# Mutating a minibinder against S-adenosylmethionine tRNA ribosyltransferase

Our target was bacterial S-adenosylmethionine tRNA ribosyltransferase.

Target sequence: MDGGARLEQAIGELLDLRRPGTTICPSEAARRVDPAEWRELMPAARAAAGRLAAAGQVEVTQGGVVVDVATARGPVRIRRPEG

Starting binder: SEFERILRKFYRKLRDAMRHALRERRRGKRVSREQLEFEILEAKEEAKGLLEDEGLDGSIEELRRIAEEMRRIFREKGPEELLRVLERQ

Structure prediction before any mutation:
Amino acid sequence: MDGGARLEQAIGELLDLRRPGTTICPSEAARRVDPAEWRELMPAARAAAGRLAAAGQVEVTQGGVVVDVATARGPVRIRRPEG
Amino acid sequence: SEFERILRKFYRKLRDAMRHALRERRRGKRVSREQLEFEILEAKEEAKGLLEDEGLDGSIEELRRIAEEMRRIFREKGPEELLRVLERQ
Repeated sequence: MDGGARLEQAIGELLDLRRPGTTICPSEAARRVDPAEWRELMPAARAAAGRLAAAGQVEVTQGGVVVDVATARGPVRIRRPEG
Repeated sequence: SEFERILRKFYRKLRDAMRHALRERRRGKRVSREQLEFEILEAKEEAKGLLEDEGLDGSIEELRRIAEEMRRIFREKGPEELLRVLERQ
């Protein structure tokens, strides 16, 4: 519960640090929250990206195409929505 | 150069992944082959994004070739050998 909110916050912070139009991976958010045990956070990080996407705050992509993180296979990128 | 800095970050992530796998094995645990291949691919995607951020799209193919070679070494020879290769980078 606290971990999910921290992961959402980490995603937002990382995207705010990047230039507009850039992307991050969920693992960057997980590493920001817990660099020692970030791998255990990966399902939660993907879920946090999904919640932010459902709220319209980010987009999850593969190859530049918006996908649903719940069903996507393989690495995804997270970005702010294009205006 | 920015490409060299980004590539060094890519190599560091791979070293961290291989060291993690070897440490877990010493603790009696296994990190699956699929998990380690995923980490290699994710590190490549992160490096690709950083190249795009810096306007270095022309270097993406070189990154792809390097990442494929690292993945091949891992698949054929395992995490110990990939770590040895990475420590020379």

Every structure and binding outcome here was computed, with no measured affinity behind it.

## Glu39 to Trp

We began with binder Glu39 to Trp, which ranked lower than the starting design. The glutamate had rested against target Arg39 and formed a salt bridge with it. Tryptophan could not supply that charge, a likely reason the variant had no reliable pose.

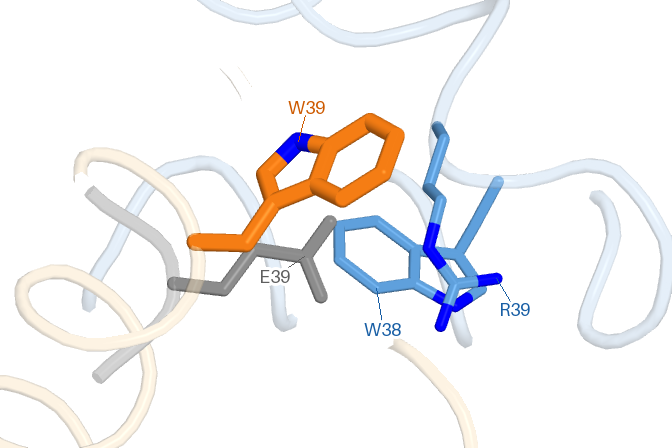
Glu39 to Trp beside target Trp38 and Arg39, with the old side chain gray, the new one orange and target residues blue. In every panel, a dashed line is a polar contact in that particular model; a bond that most other predictions lack is treated as absent in the text.

## Asp16 to Leu and Glu42 to Lys

Next came binder Asp16 to Leu with Glu42 to Lys, a pair strongly disfavored by the calculation. Asp16 had grazed target Arg39, and Glu42 had lain against target Cys25. The variant could not be placed confidently, perhaps because a more positive binder suited this arginine-rich surface poorly.

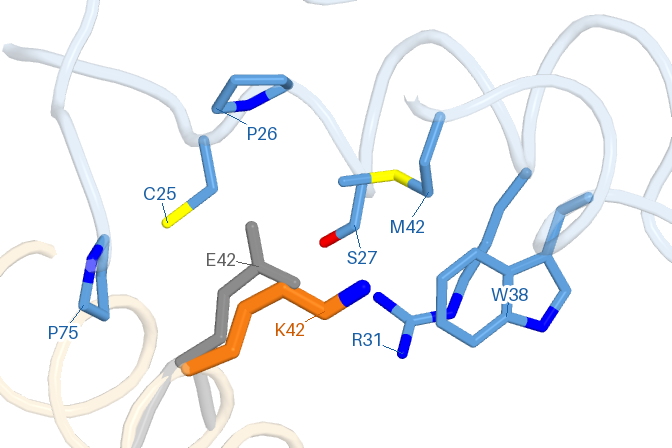
Glu42 to Lys, overlaid on the earlier pose, near target Cys25, Ser27 and Arg31.

## His20 to Tyr and Gly55 to Arg

Binder His20 to Tyr with Gly55 to Arg ranked higher and became the current lead. Tyrosine leaned on target Arg39 as histidine had, while Arg55, in a binder loop, found no lasting partner. The larger ring may have covered Arg39 better, but this round did not separate the mutations.

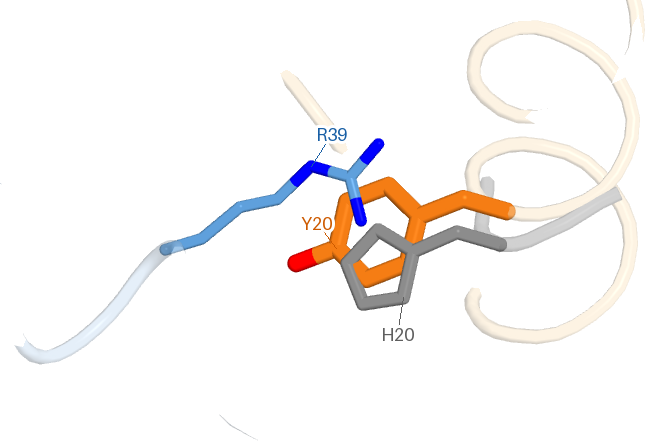
His20 to Tyr beside target Arg39.

## Tyr20 to Glu and Glu42 to Phe

Changing binder Tyr20 to Glu and Glu42 to Phe gave a far poorer predicted binder. In the current lead, Glu42 touched target Cys25 and Pro75 and hydrogen-bonded to Ser27. Losing that bond, or the ring against target Arg39, could explain why no dependable pose emerged.

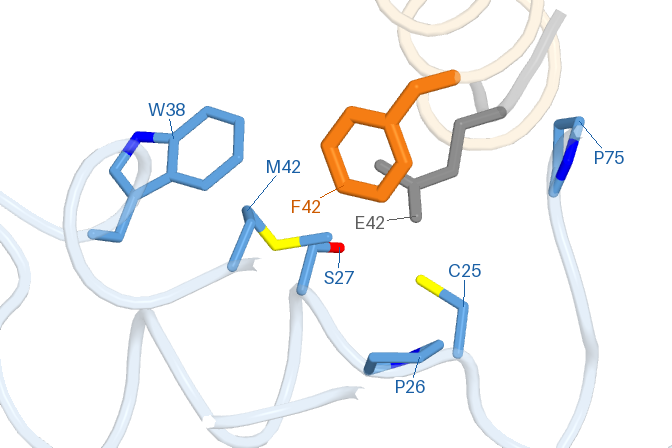
Glu42 to Phe among target Cys25, Ser27 and Pro75.

## Asp16 to Tyr and Glu39 to Ile

Binder Asp16 to Tyr with Glu39 to Ile underperformed badly in silico. Both acids had formed salt bridges with target Arg39, and Glu39 had also contacted target Trp38. The placement became uncertain, plausibly because the arginine had lost both charged partners.

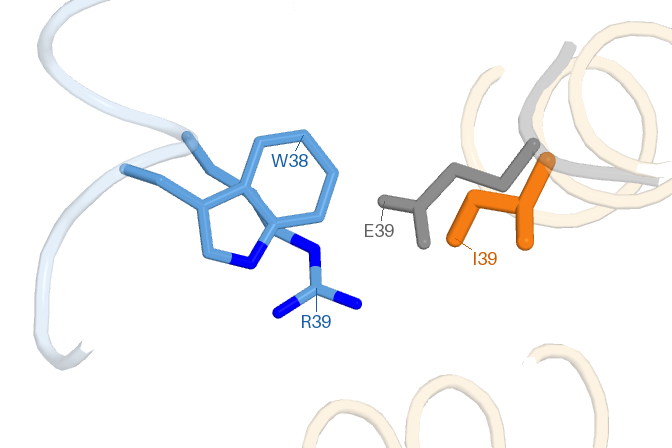
Glu39 to Ile, overlaid on the earlier pose, beside target Trp38 and Arg39.

## Leu41 to Ala

With Leu41 to Ala, the binder was predicted to bind more tightly, and the mutation was kept. Leucine had only brushed target Pro75, whereas alanine settled against it. The smaller side chain may have let the binder's second helix fit more closely, although binder Asp16 lost its bridge to target Arg39.

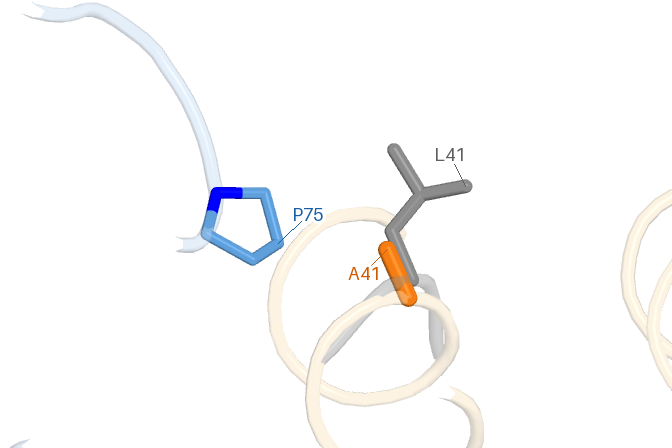
Leu41 to Ala beside target Pro75.

## Glu45 to Tyr and Glu46 to Arg

The calculation strongly disfavored binder Glu45 to Tyr with Glu46 to Arg. Glu45 had lightly touched target Cys25, Pro75 and Arg77. Glu46 had bridged to target Arg31 while lying against the like-charged target Glu28. Without a trustworthy new pose, the contacts could not tell us which mutation was responsible.

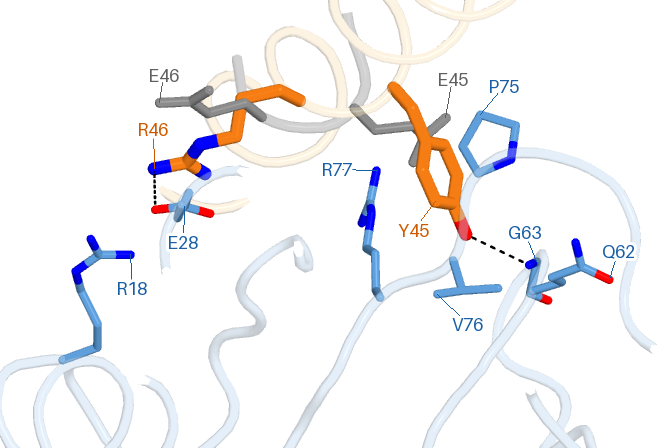
Glu45 to Tyr and Glu46 to Arg near target Glu28, Pro75 and Arg77.

## Glu39 to Pro

Binder Glu39 to Pro ranked far below the current lead. It removed the acid that met target Trp38 and Arg39, and no convincing complex was predicted. Proline also lacks a backbone amide hydrogen, so it may have disrupted the second helix.

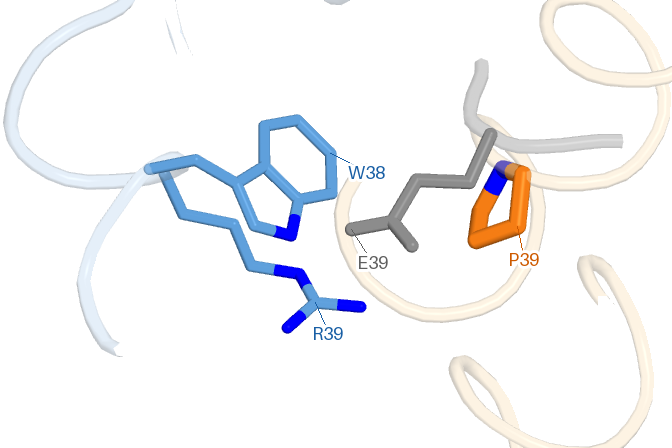
Glu39 to Pro, overlaid on the earlier pose, beside target Trp38 and Arg39.

## Glu46 to Arg

On its own, binder Glu46 to Arg outperformed the current lead in silico and replaced it. Arginine gave up the bridge to target Arg31 and sat near target Arg18, but turned the repulsion with target Glu28 into a salt bridge. Binder Glu42 gained a hydrogen bond to the backbone of target Ser27, and binder Glu45 a bridge to target Arg77. That pointed to Tyr45 as the liability in the earlier pair.

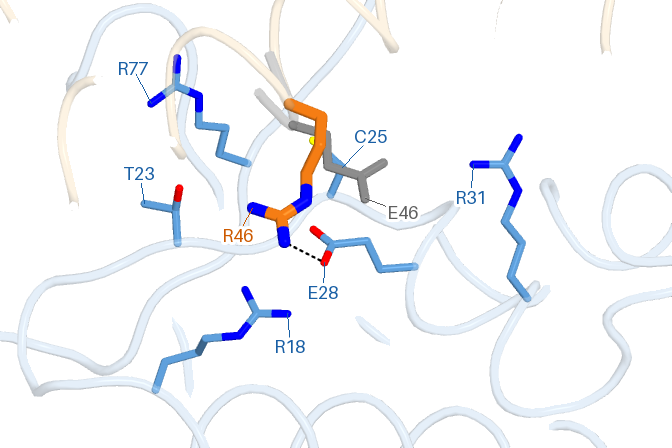
Glu46 to Arg among target Arg18, Glu28 and Arg31.

## Glu45 to Asp

Shortening binder Glu45 to Asp made a poorer predicted binder. Aspartate kept the contacts with target Pro75 and Arg77, and binder Glu54 gained a bridge to target Arg19. However, binder Phe38 lost target Met42, and binder Glu42 lost target Cys25 and the Ser27 backbone. Perhaps the shorter reach pulled the helix out of position.

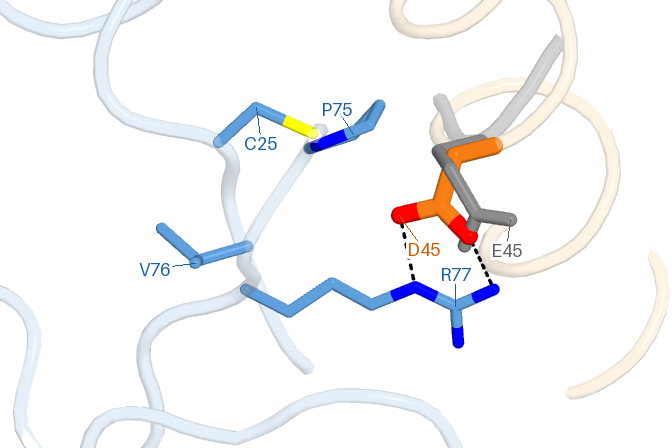
Glu45 to Asp near target Cys25, Pro75 and Arg77.

## Phe38 to His

Binder Phe38 to His was predicted to bind far more weakly. Phenylalanine had covered target Met42, Gly74 and Pro75. A smaller, more polar ring probably suited that nonpolar patch poorly, and the variant's pose was unresolved.

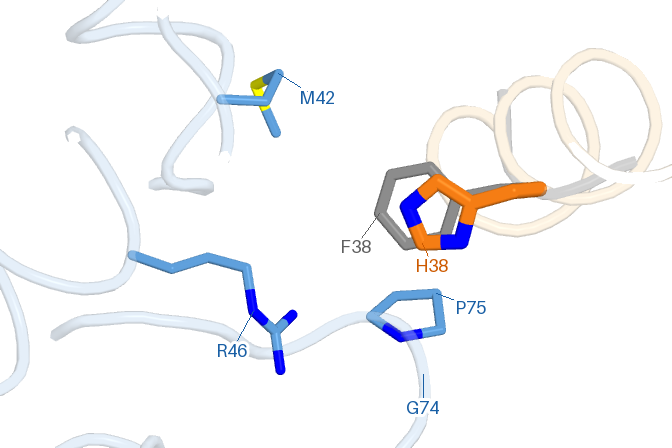
Phe38 to His near target Met42, Gly74 and Pro75.

## Glu45 to Met and Asp53 to Glu

Together, binder Glu45 to Met and Asp53 to Glu ranked much lower. Glu45 had held target Arg77 through a salt bridge and a backbone hydrogen bond, while Asp53 had rested on target Thr22. Losing the bridge may have mattered, but with paired mutations and no reliable structure, the cause stayed open.

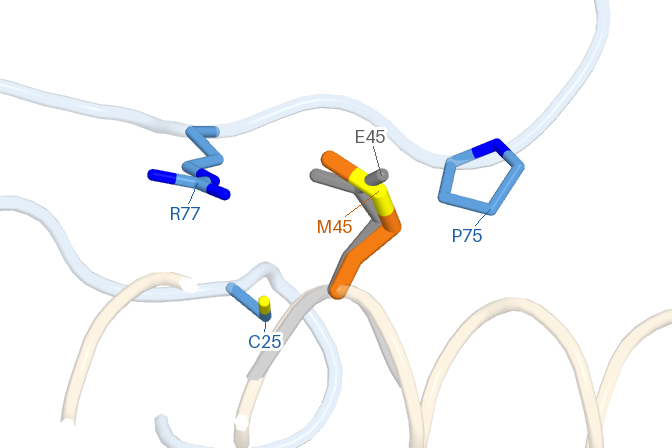
Glu45 to Met, overlaid on the earlier pose, near target Cys25, Pro75 and Arg77.

## Tyr20 to His and Arg46 to Glu

Reverting binder Tyr20 to His and Arg46 to Glu was heavily disfavored by the calculation. Histidine still met target Arg39, and glutamate regained target Arg31 along with the repulsion from target Glu28. Binder Glu42 and Glu45 lost their backbone hydrogen bonds with target Ser27 and Arg77, suggesting a wider loosening.

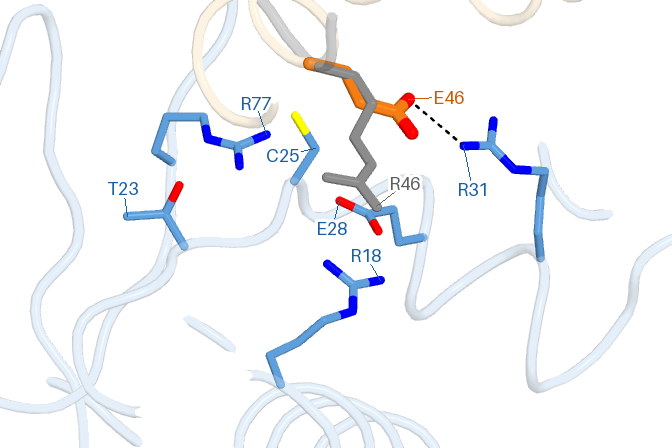
Arg46 to Glu among target Arg18, Glu28 and Arg31.

## Lys48 to Trp

Binder Lys48 to Trp underperformed in silico. It removed a positive charge near target Arg77, but tryptophan only skimmed that residue, and binder Glu45 lost its backbone hydrogen bond there. Easing the repulsion apparently did not repay the loss.

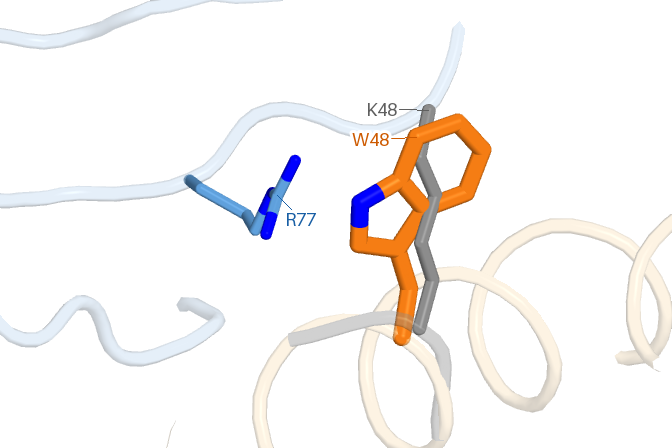
Lys48 to Trp beside target Arg77.

## Asp53 to Asn and Glu61 to Pro

The calculation favored binder Asp53 to Asn with Glu61 to Pro, making this the current lead. Where aspartate had touched target Thr22, asparagine lay against target Arg18 and hydrogen-bonded to the backbone of Arg19, plausibly because its amide can donate a hydrogen bond. Binder Glu52 and Arg55 also engaged target Arg19. Pro61, in the binder's third helix, made no consistent contact, though an indirect contribution remained possible.

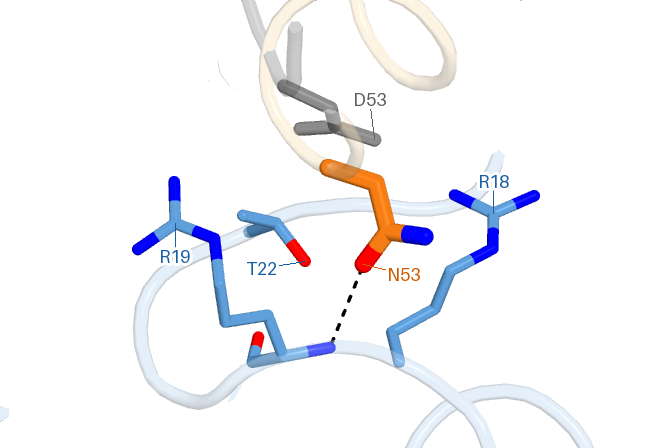
Asp53 to Asn near target Arg18, Arg19 and Thr22.

## Lys13 to Leu and Arg46 to Glu

Binder Lys13 to Leu with Arg46 to Glu ranked higher, and both were carried forward. Lys13 had placed a positive charge near target Arg31, which leucine merely grazed. Glu46 traded the bridge with target Glu28 for one with Arg31. Removing the lysine may have made that pairing more rewarding, which would explain why arginine had been preferred earlier, but Leu13 was never tried alone.

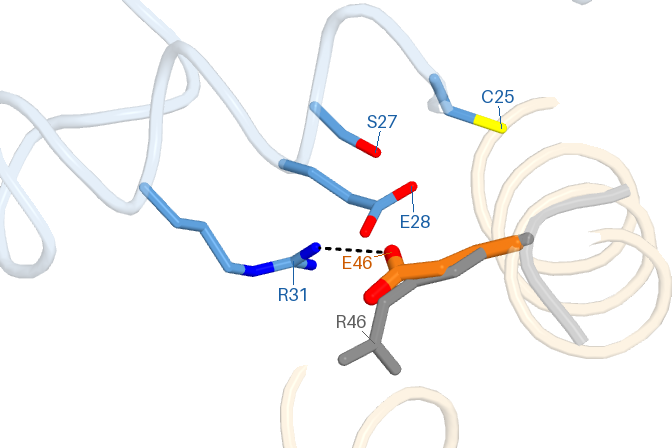
Arg46 to Glu near target Ser27, Glu28 and Arg31.

## The final design and what this target wanted

That round produced the best design, which ranked far above the start and had a confidently predicted interface. It carried Lys13 to Leu, His20 to Tyr, Leu41 to Ala, Asp53 to Asn, Gly55 to Arg and Glu61 to Pro.

Final binder: SEFERILRKFYRLLRDAMRYALRERRRGKRVSREQLEFEIAEAKEEAKGLLENERLDGSIPELRRIAEEMRRIFREKGPEELLRVLERQ

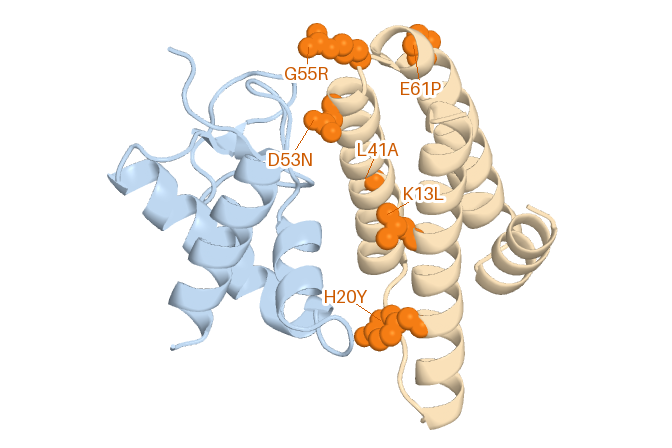
The final complex, with the target pale blue, the binder pale orange and side chains that differ from the start as orange spheres.

So what did the predictions favor? First, they favored acids facing the target's arginines. Binder Asp16 and Glu39 bridged to target Arg39, with binder Tyr20 alongside, while binder Glu45 and Glu52 bridged to target Arg77. Second, they favored a close nonpolar fit around target Pro75, supplied by the binder's aromatic Phe38 and small Ala41. Third, they favored hydrogen bonds, from binder Glu42 to target Ser27 and from binder Asn53 to the backbone of target Arg19. Binder position 46 seemed to depend on its neighbors, taking arginine with Lys13 and glutamate with Leu13.

The changes to avoid, by these predictions, were replacing binder Glu39, putting histidine at 38, shortening Glu45 and adding a bulky ring at 45 or 48. Every pair that removed an acid from binder position 16, 42 or 45 also ranked far lower.